The target is a STAS/SEC14 domain-containing protein from a Verrucomicrobiota bacterium.

Target sequence: MMNPEPIEYTLRSYPRFPRYWYYPKFRLATWHPTGVLTDAVADQIIEFIEMQEHDQDELFDRYTDFSGLTKVRLKVNHIFEIARRRRSAREPVNSAFFADQPVTLSIAKMYEGLMERAMITVRVFEKRETAAEWLDVPLQILYPPSKKK

Starting antibody Fv, numbered sequentially along each chain: VH: EVQLQESGPSLVKPSQTLSLTCSVTGDSVSRKIWSWIRKFPGNKLEYMGYIHNSGVTVYHPSLKSRISITRDTSKNQYYLQLNSVTTEDTATYYCASIRLDVWGAGTTVTVSS VL: DIVLTQSPATLSVTPGDSVSLSCRASQSRNNRKHWYQQKSHESPRLLIKYVKILESGIPSRFSGSGSGTDFTLSINSVETEDFGMYFCQQEKHSLRTFGGGTKLEIK

The predicted pose of the binder on its target:
């Protein structure tokens, strides 16, 4: 199935966060990290998302794709600290995590539980298709955008 | 404090282009997202579309072939253009912020021969 | 397209009554559902955002509730200034639609 018509498909990329994109039409930010997810990497993306929340005039949903990670080096206590920090969000948004490996799935599920009843609704998906249904977006945008100039 | 004010003709002939201006004070037209909404006789509201602070526009599907929303940052204004109007486009037109918490006073446009 | 169905179309009450206005979305279960009041010769005024969050400056007699596709505006002890039109509105990404309205009028 085609995504929305090409002329309606607007995408922003960010030089500081090359694996992070924003789709204005869908009010969706996507992040596709690769390599090792450390406490520092997690802090950097959280800071960037909070900056976007401050700068943007309207709410946006989030999609985090853990399928490109080769290793997770997050401390459990740090995940608790992130959840406590993110529970202070004031407006309702959805945050979908895609995780297709046992370790990443376990980490995402821990975060989902810690965020229970928060204003940010966190859900974890083992298939991109079910994440796309939940976010109500075309499946194609849940893959990293194709390379081009 | 943000204020919005619509201006433009009150009467437009069928097949012509309806052009409206929204003057924004108290905020920058280029820093926020701005909307056009209309209210038909009989109290039906229709969200027409918006212009994003990046300049990207999004339109209601039923209007996409006829509508254009633009802006002029030097005048701090944004605009509605609706082509090929019919009597069914008779309505009160409002400009508003994207959160629809700030609205202009509205301007009534009649499309009639 | 998402259709919002408001009921009743008209609600006649005496000041002091408590009332509920209903809105049902044909689809979309998200919480981006809002309520507006419009009195004669005025612009719409945001009352409730995101189903149940009261907009700043709106009296506490107004409240919102709902889940899934059904959501409700409640007014506890209607006052004379509350009479007018009430619209529900939804957002699904960039798509925004309004309900057909409920007229709240004095009996």
């Amino acid at each position: 199935m085609m995504n929305p018509e090409p002329i309606e498909y607007t995408l922003r990329s960010y030089p500081r966060f090359p694996r992070y994109w924003y789709y204005p039409k869908f009010r969706l930010a996507t992040w596709h990290p690769t390599g090792v997810l450390t406490d520092a990497v997690a802090d950097q993306i959280i800071e960037f998302i909070e900056m976007q929340e401050h700068d943007q005039d309207e709410l946006f949903d989030r999609y985090t794709d853990f399928s490109g990670l080769t290793k997770v080096r997050l401390k459990v206590n740090h995940i608790f600290e992130i959840a406590r920090r993110r529970r202070s969000a004031r407006e309702p948004v959805n945050s979908a995590f895609f995780a297709d490996q046992p370790v990443t799935l376990s980490i995402a599920k821990m975060y989902e539980g810690l965020m229970e009843r928060a204003m940010i609704t966190v859900r974890v998906f083992e298939k991109r298709e079910t994440a796309a249904e939940w976010l109500d977006v075309p499946l194609q945008i849940l893959y990293p955008p194709s390379k081009k100039k | 404090e943000v204020q919005l004010q619509e201006s433009g003709p009150s009467l437009v002939k069928p097949s012509q282009t309806l052009s409206l201006t929204c003057s924004v004070t108290g905020d920058s037209v280029s820093r926020k997202i701005w909307s056009w909404i209309r209210k038909f006789p009989g109290n039906k509201l229709e969200y027409m579309g918006y212009i994003h602070n990046s300049g990207v526009t999004v339109y209601h599907p039923s209007l996409k072939s006829r509508i254009s929303i633009t802006r002029d940052t030097s005048k701090n204004q944004y605009y509605l253009q609706l082509n090929s109007v019919t009597t069914e486009d008779t309505a009160t037109y409002y400009c508003a912020s994207i959160r629809l918490d700030v609205w202009g006073a509205g301007t009534t446009v009649t499309v009639s021969s | 397209d998402i259709v919002l169905t408001q009921s009743p179309a008209t609600l006649s009450v005496t000041p002091g009554d408590s009332v509920s206005l209903s809105c049902r979305a044909s689809q979309s279960r998200n919480n981006r559902k809002h309520w507006y009041q419009q009195k004669s010769h005025e612009s719409p005024r945001l009352l409730i955002k995101y189903v149940k969050i009261l907009e700043s400056g709106i009296p506490s007699r107004f409240s919102g509730s709902g889940s899934g596709t059904d959501f409700t505006l409640s007014i506890n002890s209607v006052e004379t200034e509350d009479f007018g039109m009430y619209f529900c509105q939804q957002e699904k990404h960039s798509l925004r639609t309004f309900g057909g309205g409920t007229k709240l009028e004095i009996k």

All structures and binding effects here are computed estimates that only experiments could confirm.

The first candidate changes light-chain H to G at position 93, in CDR-L3. The histidine rests against target F26 and D136 and hydrogen-bonds to the backbone of F26, L135 and D136, while its own backbone bonds to target R27. Against the starting design, the first reference, this is predicted to be very harmful. No reliable binding pose emerges, suggesting that the starting interface depends on the ring's contacts.

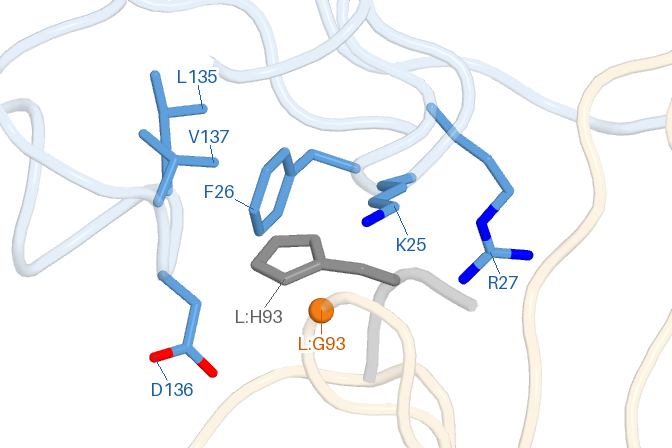
Light-chain H to G at position 93 near target F26, R27, L135 and D136, with the old side chain gray, the new residue orange and the target blue. Throughout, dashed lines are the polar contacts of just the one model drawn; the text follows the consensus of the predictions, so the two can differ.

Next is heavy-chain N to K at position 53, a CDR-H2 residue with no steady target contact. The prediction is harmless, with no real gain, so the reference stays. The lysine only grazes target D55 and Q56, and a little new packing appears elsewhere. A charge so loosely engaged probably contributes little.

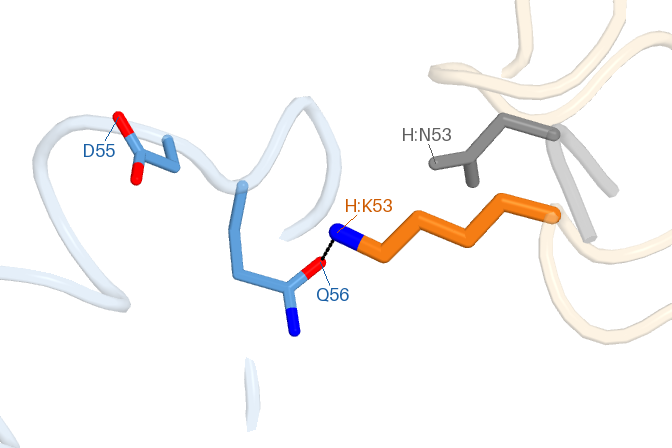
Heavy-chain N to K at position 53, with target D55 and Q56.

Two light-chain replacements come together: Y to K at position 50 and S to G at position 94. The tyrosine, in CDR-L2, lies against target L59 and P92, and the serine, in CDR-L3, hydrogen-bonds to the backbone of target K25. The pair is predicted to be very harmful. The model finds no dependable pose, and the lost ring, the lost hydroxyl or both could be responsible.

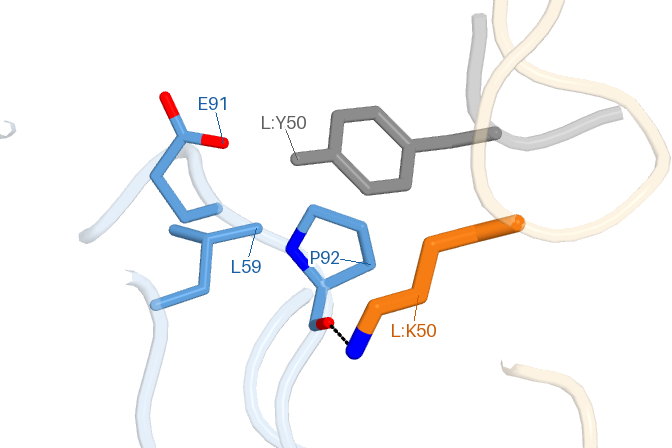
Light-chain Y to K at position 50, with target L59, E91 and P92.

Another candidate makes light-chain R to K at position 32, in CDR-L1. The arginine forms a salt bridge with target D61 while sitting near the like-charged target R27. This is predicted to be harmful, and the pose becomes uncertain. Lysine keeps the charge, so arginine's reach or broader hydrogen bonding may matter in this reference.

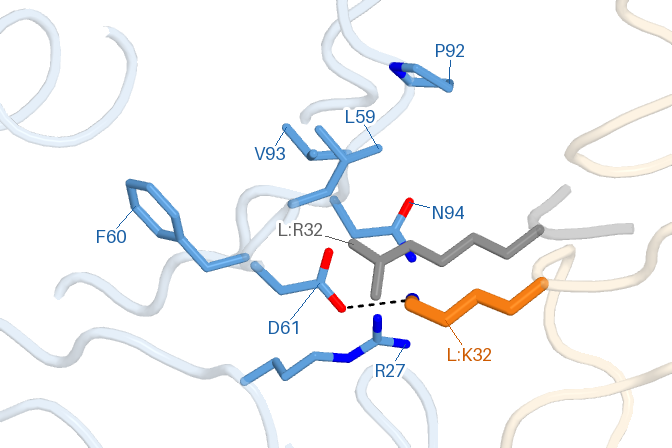
Light-chain R to K at position 32, with target R27, L59, D61 and P92.

In CDR-H3, heavy-chain R to L at position 99 replaces a residue that hydrogen-bonds to the backbone of target D57 and pairs with target E91. A very harmful effect is predicted, with no convincing pose. Leucine can make neither polar interaction, which likely makes it a poor partner for these acidic loops.

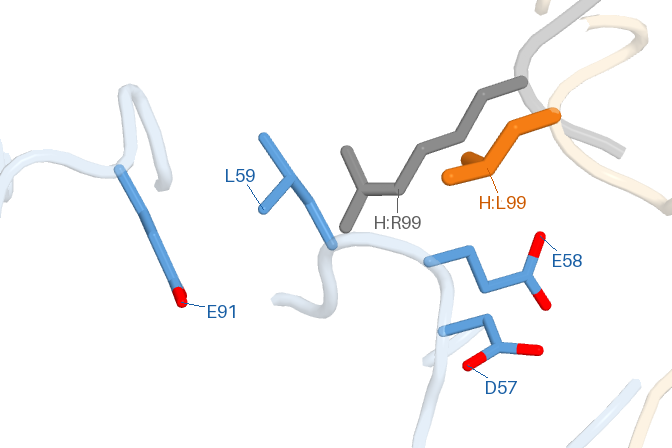
Heavy-chain R to L at position 99, with target D57, E58, L59 and E91.

Light-chain Y to D at position 50 revisits the ring lying on target L59 and P92. It is predicted to be harmful, and the complex has no settled pose. Both charged residues tried here are poor matches for those nonpolar side chains, and aspartate might also be repelled by target E91.

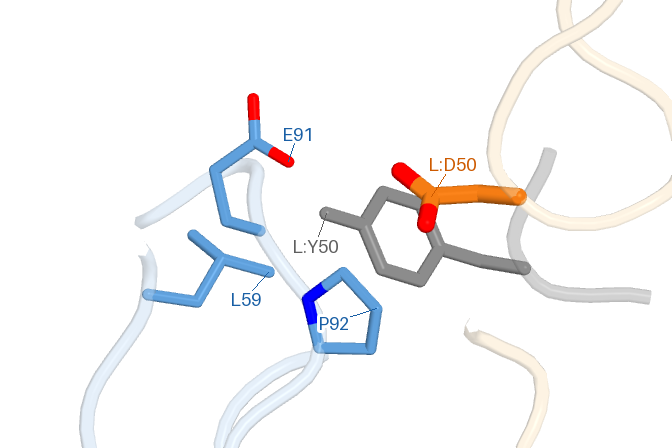
Light-chain Y to D at position 50, with target L59, E91 and P92.

Heavy-chain S to F at position 54 alters a CDR-H2 residue that has no regular contact with the target. The replacement is predicted to be harmless but brings no advantage, and it is not kept. The ring does settle against target T10, R12 and Y22, so added contact at this edge apparently need not improve a design.

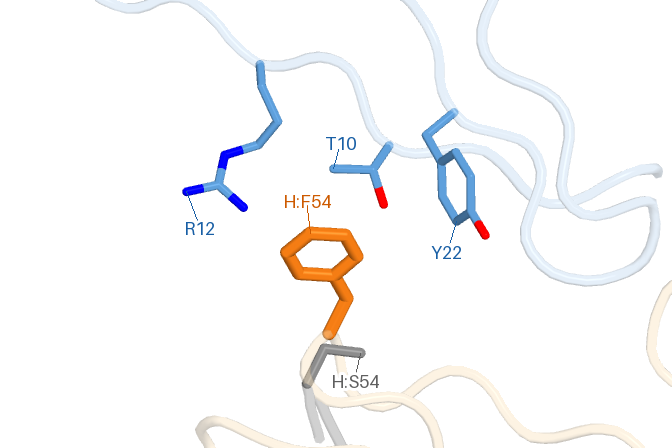
Heavy-chain S to F at position 54, with target T10, R12 and Y22.

In CDR-L1, light-chain N to F at position 31 also starts from a residue without steady target contact. This candidate is predicted to be helpful and becomes the reference. The phenylalanine only brushes target D136, while light-chain Y50 gains packing against target E91. These small changes do not clearly explain the gain.

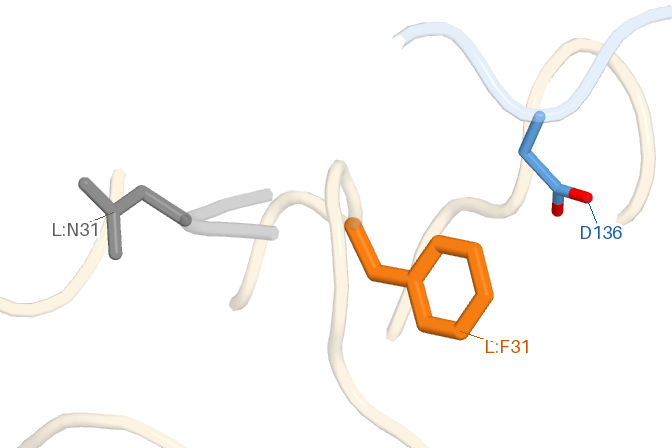
Light-chain N to F at position 31 near target D136, with the old binder laid onto the new pose.

The next candidate combines heavy-chain I to S at position 33 with heavy-chain N to K at position 53. The isoleucine, in CDR-H1, presses against target D57 and E58 and bonds to D57 through its backbone, while the asparagine has no steady partner. Together they are predicted to be helpful, and both enter the reference.

The pose shifts. Heavy-chain S33 keeps the backbone bond and adds a side-chain hydrogen bond to target D57, and heavy-chain K53 bonds to target Q52. Heavy-chain K32 now bonds to the backbone of target D55, and heavy-chain Y50 engages target E58. A small hydroxyl plausibly suits this acidic loop better than a hydrocarbon. The lysine alone made no difference earlier, but that was in another reference, so the credit stays with the pair.

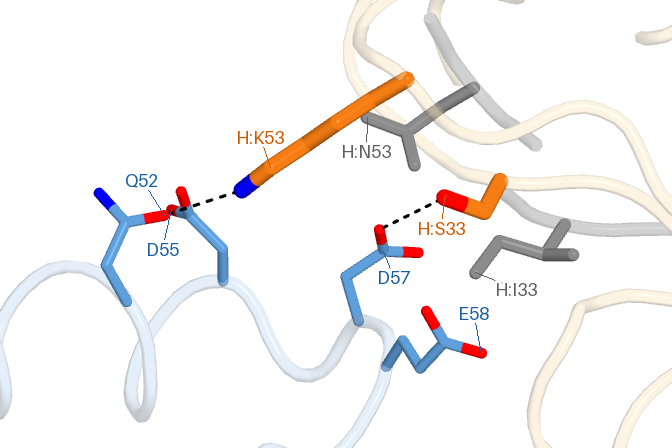
Heavy-chain I to S at position 33 and N to K at position 53, with target Q52, D55, D57 and E58.

Light-chain R to V at position 32 is then paired with light-chain R to Q at position 96, in CDR-L3. R32 contacts target L59 and bridges to D61, R96 bridges to target E58, and both lie near target R27. The combination is predicted to be harmful. The valine hardly reaches target P92, the glutamine hardly reaches R27, and heavy-chain Y50 loses its hold on E58. Giving up both positive charges may cost more than easing repulsion from R27 returns, though their separate effects are unknown.

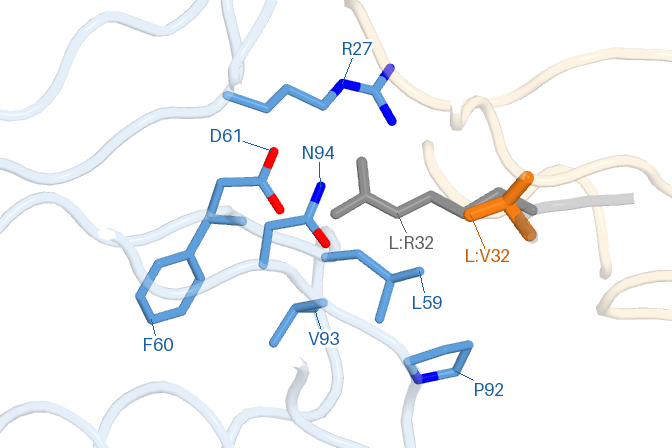
Light-chain R to V at position 32, with target R27, L59, D61 and P92.

Heavy-chain I to T at position 98 changes a CDR-H3 residue that sits against target D57 and E58. The prediction is helpful, and threonine is carried into the reference. It touches the same residues, while new packing joins heavy-chain H52 to target P24, heavy-chain V58 to target K25, and light-chain R29 to target D136. Light-chain R96 loses its salt bridge to E58. A smaller, more polar side chain may sit more comfortably beside the carboxylates and let the neighboring loops settle.

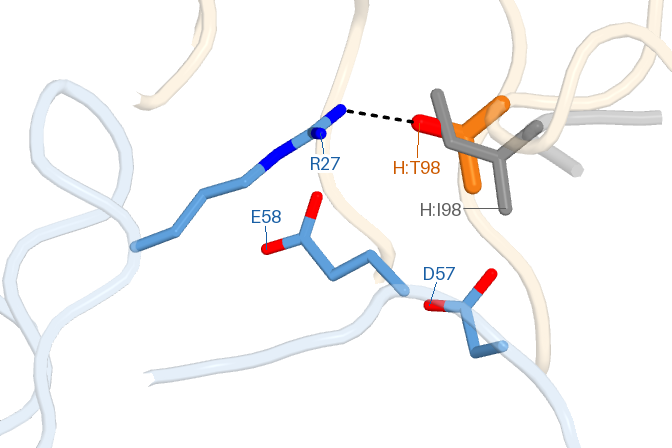
Heavy-chain I to T at position 98, with target R27, D57 and E58.

A further candidate makes light-chain R to K at both position 32 and position 96. R32 now contacts target L59, bridges to D61 and bonds to the backbone of P92, whereas R96 merely sits near target R27. The pair is predicted to be harmless, with no gain, and the arginines stay. Light-chain K32 lies against L59 and P92 without the salt bridge, K96 remains near R27, and light-chain R29 loses target D136. Lysine at 32 hurt earlier, so either the improved interface or the accompanying replacement may cushion it.

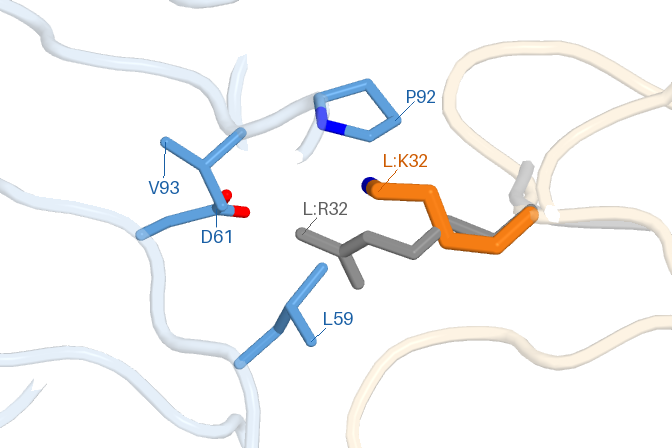
Light-chain R to K at position 32, with target L59, D61, P92 and V93.

Light-chain H to G at position 93 returns on the current reference, where the histidine packs against target F26 and D136 and bonds to their backbones. This time it is predicted to be harmless, though no better, and is not adopted. Glycine keeps the backbone bond to target R27, and light-chain F31 gains contact with target P92. The replacements accumulated since the start probably make the pose less dependent on this ring.

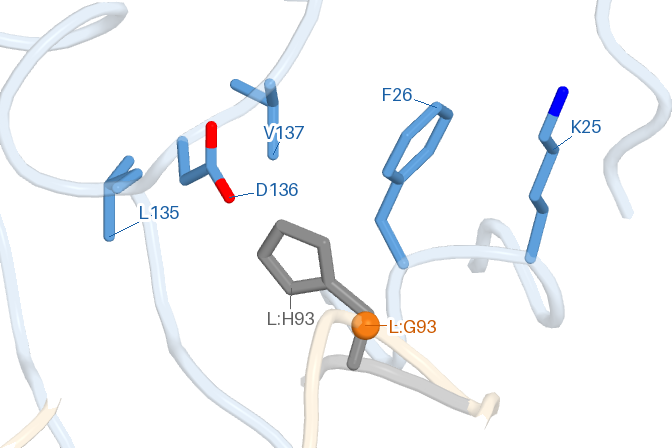
Light-chain H to G at position 93, with target K25, F26, L135 and D136.

Heavy-chain K to N at position 32, in CDR-H1, comes with light-chain R to Y at position 32. The lysine bonds to the backbone of target D55 and lies against D57, and the arginine holds target L59, D61 and P92. The predicted effect is very harmful. The asparagine keeps only the D57 packing, and heavy-chain K53 loses its bond to target Q52. The tyrosine packs against target R27 and L59 and hydrogen-bonds to D61, but cannot form a salt bridge. Losing positive charge against an acidic surface is a plausible cause, although neither replacement is tested alone.

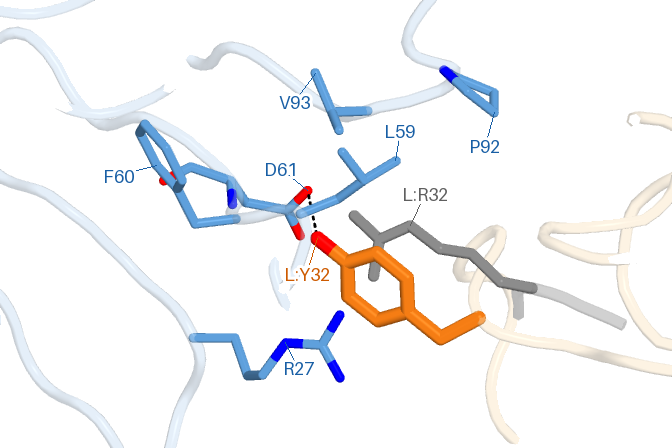
Light-chain R to Y at position 32, with target R27, L59, D61 and P92.

The best design overall carries light-chain F31 and heavy-chain S33, K53 and T98. It is predicted to be far better than the start, with a confidently modelled interface.

Final sequence: VH: EVQLQESGPSLVKPSQTLSLTCSVTGDSVSRKSWSWIRKFPGNKLEYMGYIHKSGVTVYHPSLKSRISITRDTSKNQYYLQLNSVTTEDTATYYCASTRLDVWGAGTTVTVSS VL: DIVLTQSPATLSVTPGDSVSLSCRASQSRNFRKHWYQQKSHESPRLLIKYVKILESGIPSRFSGSGSGTDFTLSINSVETEDFGMYFCQQEKHSLRTFGGGTKLEIK

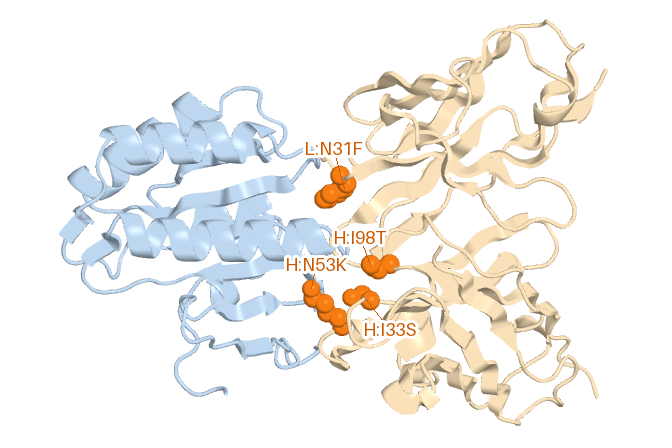
The whole final complex, with the target pale blue, the binder pale orange and the side chains that differ from the start as orange spheres.

For this target, the predictions favor polar and positive side chains around the acidic stretch from D55 to E58. That means small hydroxyl residues at heavy-chain 33 and 98 rather than isoleucine, with heavy-chain K32 and K53 reaching target D55, and heavy-chain Y50 and H52 bonding to target E58. Heavy-chain R99 appears especially important, linking that loop to target E91.

On the light chain, they favor an aromatic ring at 50 over target L59 and P92, and a positive residue at 32, most safely arginine, near target D61. Phenylalanine at light-chain 31 helps for unclear reasons. Light-chain H93 and S94 hold the target backbone around K25 to R27, although the histidine becomes dispensable in the improved design. The changes to avoid are a charge at light-chain 50, leucine at heavy-chain 99, and combinations that strip positive charge from the interface. Extra bulk at heavy-chain 54 brings no predicted benefit.